# Designing a nanobody against RelE

## The target and its site

The target is the toxin RelE from Bacillota, and the binder is a nanobody (VHH).

Target sequence: MKKYEIEFYEDKKGQSQIVDWIKELDSNPTKENKSTLKKLYYQMERLEYDGTFIGEPLVKQIEGKIWELRPIPNRVFFATLEDNQLILLHQFRKKSQKTPKREIEQAKRELVDWLERKKG

Starting nanobody: EVQLVESGGGLVQPGGSLTLSCAASGFTFSDYVMAWYRQAPGKKRELVAYITFSGNTNYMDSVKGRFTISRDNAKNSVYLQMNSLRAEDTAVYYCAKIGYMSGSGSPIGSIYWGQGTLVTVSS

Here is the predicted structure of the unmutated complex.
């Protein structure tokens, strides 16, 4: 039985970068895009059962509540929330060994935005 | 091309049973969430049950205990066993291919639909 519930961040216009990315891959089913979707879906299901206890190499803690899911070469930032909730924030493609600070700061802004709007 | 072909619908009396089948082709079946939806006359299509690629299931409240979804990845098929049928179960039932179901029960990615199979529960 799954323990965790995954939701996707939506901005103030109701747009989700992750949902848009998934739709793009799904609409152009190349071998690479199908492989990316398979990795992502498998890892999201693992999160639903085990949360961050999955550990490396699939997840990595970045800062505080911000974690990284690793459907390589892509990354998906997510945050742990109360009541076994996980919020997937956004995706980016990692080209270097270091996670860009810009992506981390974006994830922090997305989390704050989510918490402020969804608490109501 | 994604194809989903439902079968097994028909006329059945209240309290009866039916098994719906959906044969899938055109994609790697084992990689996707499969679902059954239904649409009664004049109503919107609603989720009935889904089964993930690892075999985990979920049901709408009104069918829990009466309906069972299953899949056979070797046959690229998904099934809906419907027991203790009621008049309110009358609908066209659709098989669906889905990438992922969110925690709120919303499908993520494109939904691909079959043509549907009619179930009529009537005395």
């Amino acid at each position: 039985m799954k323990k965790y519930e995954i939701e996707f961040y939506e901005d103030k216009k109701g747009q989700s970068q992750i949902v848009d990315w998934i739709k793009e891959l799904d609409s152009n089913p190349t071998k690479e895009n199908k492989s990316t979707l398979k990795k992502l879906y498998y890892q999201m299901e693992r999160l639903e059962y085990d949360g961050t206890f999955i550990g490396e190499p699939l997840v990595k803690q970045i800062e505080g509540k911000i974690w990284e899911l690793r459907p390589i070469p892509n990354r998906v930032f997510f945050a742990t929330l109360e009541d076994n909730q996980l919020i997937l924030l956004h995706q980016f493609r990692k080209k270097s060994q270091k996670t860009p600070k810009r992506e981390i700061e974006q994830a922090k802004r997305e989390l704050v935005d989510w918490l402020e709007r969804k608490k109501g | 091309e994604v194809q989903l072909v439902e079968s097994g619908g028909g006329l059945v009396q209240p309290g009866g049973s039916l098994t719906l089948s959906c044969a899938a082709s055109g994609f790697t079946f084992s990689d996707y969430v499969m679902a059954w939806y239904r649409q009664a006359p004049g109503k919107k299509r609603e989720l009935v049950a889904y089964i993930t690629f690892s075999g985990n299931t979920n049901y709408m409240d009104s069918v829990k205990g009466r309906f069972t979804i299953s899949r056979d990845n070797a046959k690229n098929s998904v099934y809906l066993q419907m027991n203790s049928l009621r008049a309110e179960d009358t609908a066209v039932y659709y098989c669906a291919k889905i990438g992922y179901m969110s925690g709120s029960g919303s499908p993520i990615g494109s939904i691909y639909w079959g043509q549907g199979t009619l179930v009529t529960v009537s005395s």

The site is mostly helical. It includes the target's hydrophobic F8, I22 and M44, tyrosines Y41, Y42 and Y49, acidic D26, E45 and E48, and basic K23 and K38. Numbering runs sequentially along each chain and follows no antibody scheme.

All structures and outcomes here come from computation, and none from experiment. Each step alters the baseline, meaning the best design so far, and is compared with it.

## The CDR loops across the site

Q: What does G109→E in CDR3 do?

A: It ranks lower and is dropped. G109 only grazes target I22, K23 and D26, and the variant cannot be placed reliably. A glutamate may be too large here, or repelled by D26.

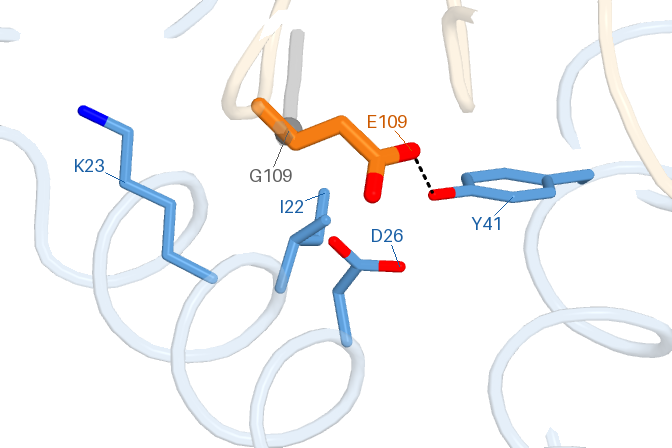
G109→E beside target I22, K23 and D26, with the old residue gray, the new one orange and the target's residues blue. The close-ups each come from a single predicted structure, whose polar contacts are dashed; only those that persist from model to model count as bonds in the text.

Q: How do Y32→V in CDR1 and Y100→F in CDR3 fare together?

A: The pair is predicted to be harmless but no improvement, so the baseline stays. Neither residue at binder position 32 holds a steady contact. Y100 lies against target F8, Y41, M44 and E48 and hydrogen-bonds to E48. F100, lacking the hydroxyl, meets target F8, I22 and Y41 in a different pose, where hydrophobic contact may offset the lost bond.

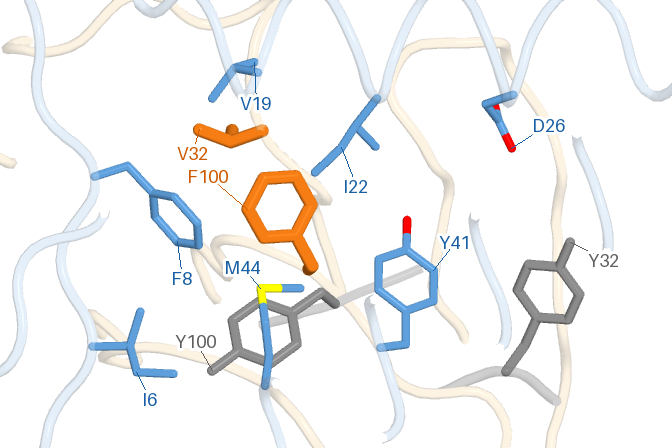
Y100→F and Y32→V, with target residues including F8, I22, Y41 and M44.

Q: What follows from N56→V in CDR2?

A: The predicted effect is probably negative, and N56 is retained. Its amide hydrogen-bonds to target E45 and Y49, and it rests against Y49. Valine's side chain cannot form such bonds, a plausible cost, though the variant has no dependable pose to inspect.

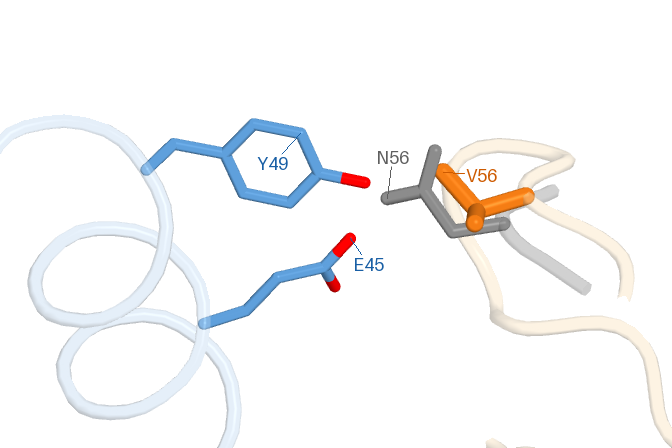
N56→V with target E45 and Y49.

Q: How does G99→I in CDR3 compare?

A: It is computed to be unfavorable and is discarded. G99 just brushes target Y41, and the variant's placement is uncertain. A bulky, branched residue may crowd this spot or restrict the loop's shape.

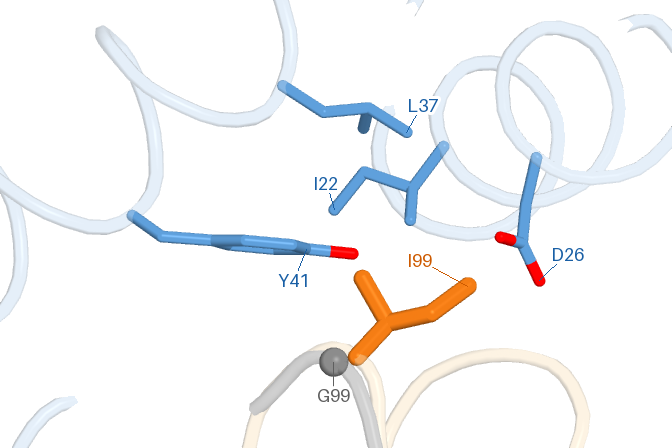
G99→I laid onto the earlier design's pose, near target I22, D26, L37 and Y41.

## Around target D26 and binder CDR1

Q: What is the effect of S110→N in CDR3?

A: It ranks higher and becomes the baseline. S110 hydrogen-bonds to target D26 through its backbone and side chain. N110 sits against D26 and bonds to both D26 and S27, suggesting that the longer amide reaches more of this polar patch. Binder Y112 also gains a hydrogen bond to target D26, and binder Y100 a contact with target I6.

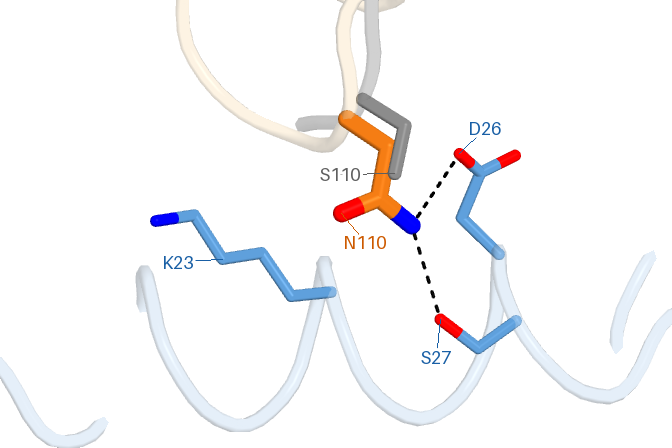
S110→N with target K23, D26 and S27.

Q: What happens with V33→A in CDR1?

A: The predicted effect is positive, and the change is carried forward. Neither side chain touches the target steadily, so the contacts do not explain the gain.

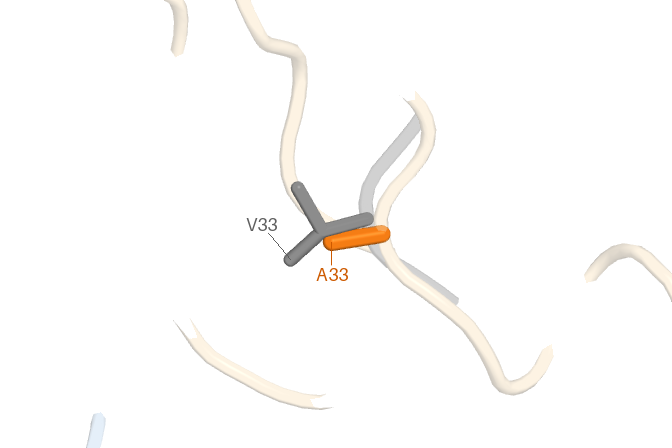
V33→A, with no target residue near enough to draw.

Q: What comes of combining Y32→N in CDR1 with S106→T in CDR3?

A: The pair comes out ahead in the prediction, and both join the baseline. Before this step, Y32 hydrogen-bonds to target D26 and leans on Y41, which the smaller N32 merely skims. Binder position 106 has no steady contact either way.

Binder Y100 gains contact with target E45 and hydrogen bonds to the M44 and E45 backbones, while leaving F8. Binder T52 and N56 lose their bonds to E45. Better seating of Y100 may explain the gain, but neither change can be credited alone.

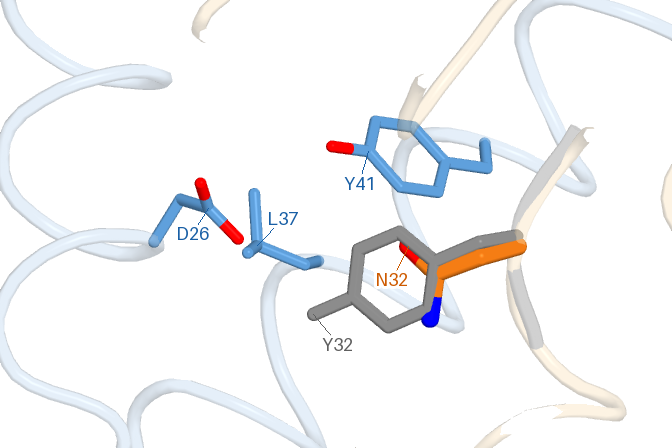
Y32→N with target D26, L37 and Y41.

## Along the target from K38 to E48

Q: Where does D31→M in CDR1 rank?

A: Far lower, so D31 stays. The aspartate lies against target K38, whereas methionine makes only glancing contact with K38 and Y41. Losing a negative charge beside the lysine may be the cost, although the salt bridge they form in the starting design is not seen in this baseline.

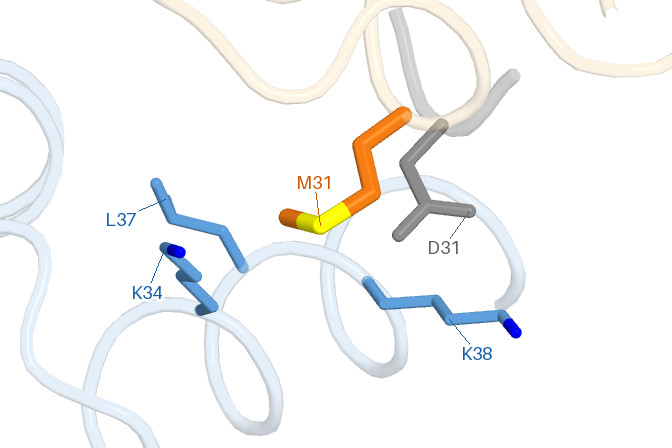
D31→M with target K34, L37 and K38.

Q: What does Y100→K in CDR3 do?

A: It is predicted to be very harmful and is set aside. Y100 fits against target Y41, M44, E45 and E48, hydrogen-bonding to E48 and to the backbones of M44 and E45. The lysine variant finds no reliable pose. Despite the nearby acids, a flexible positive side chain apparently cannot replace the ring and its hydroxyl.

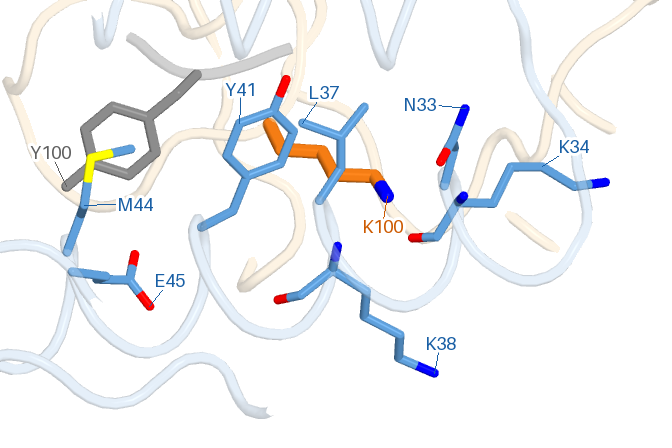
Y100→K laid onto the earlier design's pose, with target residues including K38, Y41, M44 and E45.

Q: How does D31→Y in CDR1 fare?

A: It comes out behind in the prediction and is not kept. Tyrosine preserves the contact with target K38 and adds a hydrogen bond to it, but binder Y100 loses its bond to the target's M44 backbone. Both replacements for D31 remove its charge; staying in touch with K38 may be why tyrosine costs less than methionine.

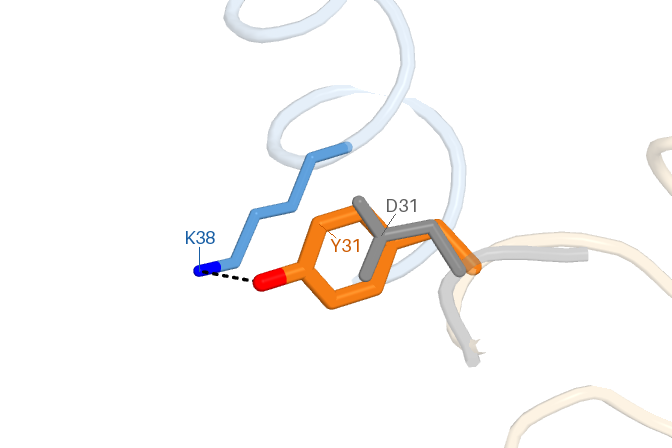
D31→Y with target K38.

Q: What is the effect of Y100→F alone on this baseline?

A: It is computed to be strongly unfavorable, and tyrosine remains. Without the hydroxyl, the hydrogen bonds to target M44, E45 and E48 disappear, and the ring again settles by target F8, I22 and Y41 in a different pose. The same change was tolerated alongside Y32→V earlier, perhaps because Y100 then had no bonds to the target backbone to lose.

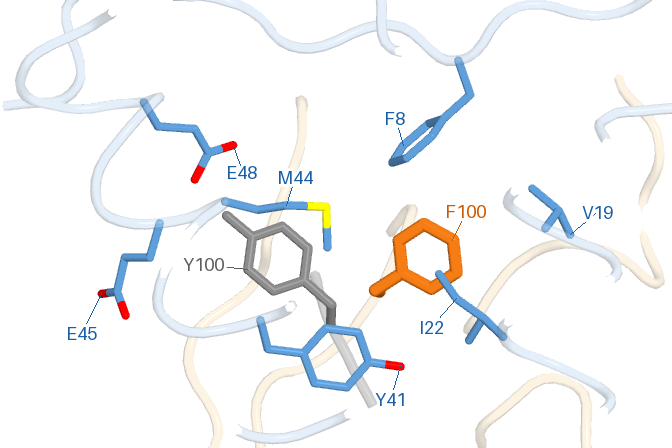
Y100→F with target residues including F8, I22, Y41, M44, E45 and E48.

## The CDR3 and CDR2 flanks

Q: What happens with N110→R in CDR3?

A: The predicted effect is strongly negative, leaving the baseline unchanged. N110 rests on target K23 and hydrogen-bonds to its backbone, as well as to D26 and S27. Arginine holds no steady contact, and the pose shifts. Binder I108 picks up target V19 and I22, but binder Y112 no longer lies against D26, and Y100 loses its bond to the E45 backbone. Arginine may simply be too long for this patch.

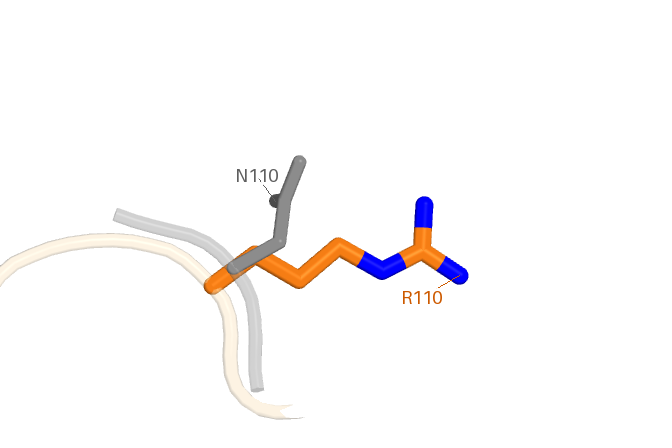
N110→R with the old binder laid onto the new pose and no target residue near enough to draw.

Q: How does T52→Y in CDR2 compare?

A: It ranks lower and is dropped. T52 hardly reaches target E45, while tyrosine presses against it and hydrogen-bonds to E48. Binder N56 switches its hydrogen bond from target Y49 to E45 and now rests on Y49, and binder S102 meets target F8. However, binder F53 loses contact with E45, and Y100 its bond to that residue's backbone. The large ring may cost its neighbors more than it adds.

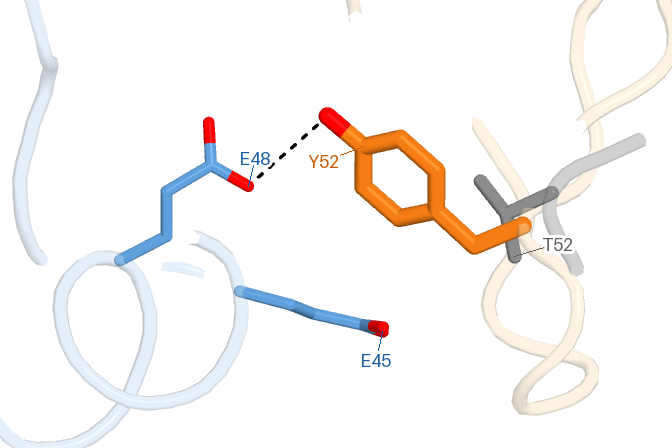
T52→Y with target E45 and E48.

Q: What follows from N110→E in CDR3?

A: It falls far behind in the prediction, so N110 stays. The hydrogen bonds to target K23, D26 and S27 give way to faint contact with K23 and D26. Binder T52 regains a bond to target E45, but Y100 loses its hold on E45 and Y112 its packing against D26. Repulsion from D26 is plausible, though arginine's result suggests that length and bonding geometry matter too.

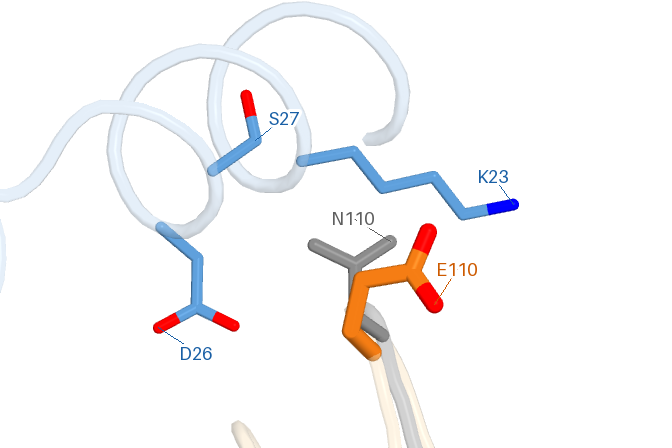
N110→E with target K23, D26 and S27.

Q: What do F53→S in CDR2 and N110→E in CDR3 do together?

A: They rank far lower, and neither is kept. F53 covers target Y41, Y42 and E45, while the small serine has no steady contact. E110 touches target D26 and bonds to it through its own backbone, but loses K23 and S27. Binder Y100 loses its bonds to the target backbone and its packing against E45. New bonds from binder T52 and N56 to E45, and contact between binder I108 and target V19, evidently do not compensate. Since N110→E alone is already very unfavorable in the prediction, the cost of F53→S is unknown.

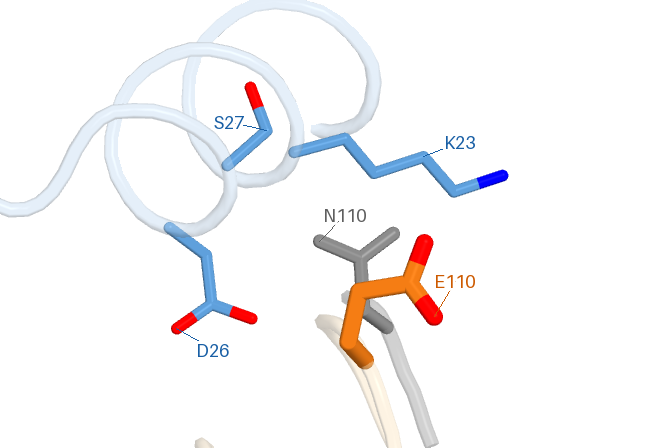
N110→E in the paired step, with target K23, D26 and S27.

## The whole interface

The best design carries Y32→N, V33→A, S106→T and S110→N. It ranks far higher than the start, and its interface is predicted with confidence.

Final nanobody: EVQLVESGGGLVQPGGSLTLSCAASGFTFSDNAMAWYRQAPGKKRELVAYITFSGNTNYMDSVKGRFTISRDNAKNSVYLQMNSLRAEDTAVYYCAKIGYMSGSGTPIGNIYWGQGTLVTVSS

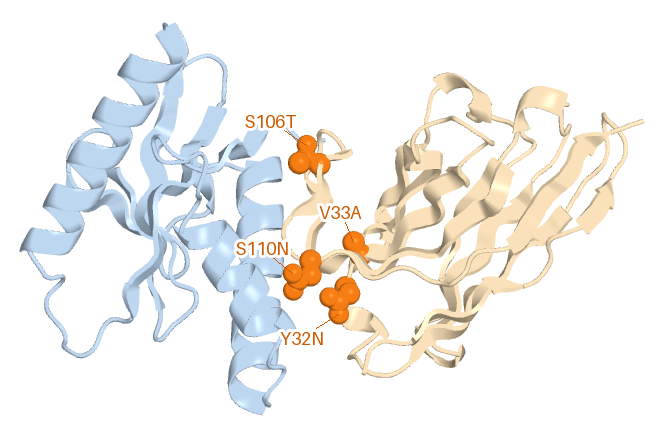
The final complex, with the target pale blue, the binder pale orange and the side chains that differ from the start as orange spheres.

The predictions favor a tyrosine at binder position 100, lying against target Y41 and M44 and hydrogen-bonding to E48 and the helix backbone. At 110 they favor a compact, neutral amide facing target K23, D26 and S27. Target D26 also takes a salt bridge from binder K97 and a hydrogen bond from Y112.

In CDR1, the predictions prefer aspartate at 31, beside target K38, and alanine over valine at 33. Binder N32 and T106 are supported only as a pair. CDR2 retains aromatic F53 against target Y41 and Y42, with polar S54 and N56 bonding to target E45 and Y49 respectively, although no step isolates F53 or S54.

The predictions argue against bulky replacements for binder G99, G109 or T52, long charged side chains at 110, and probably valine at 56. They also disfavor giving up the acid at 31 or, in the final pose, the tyrosine hydroxyl at 100.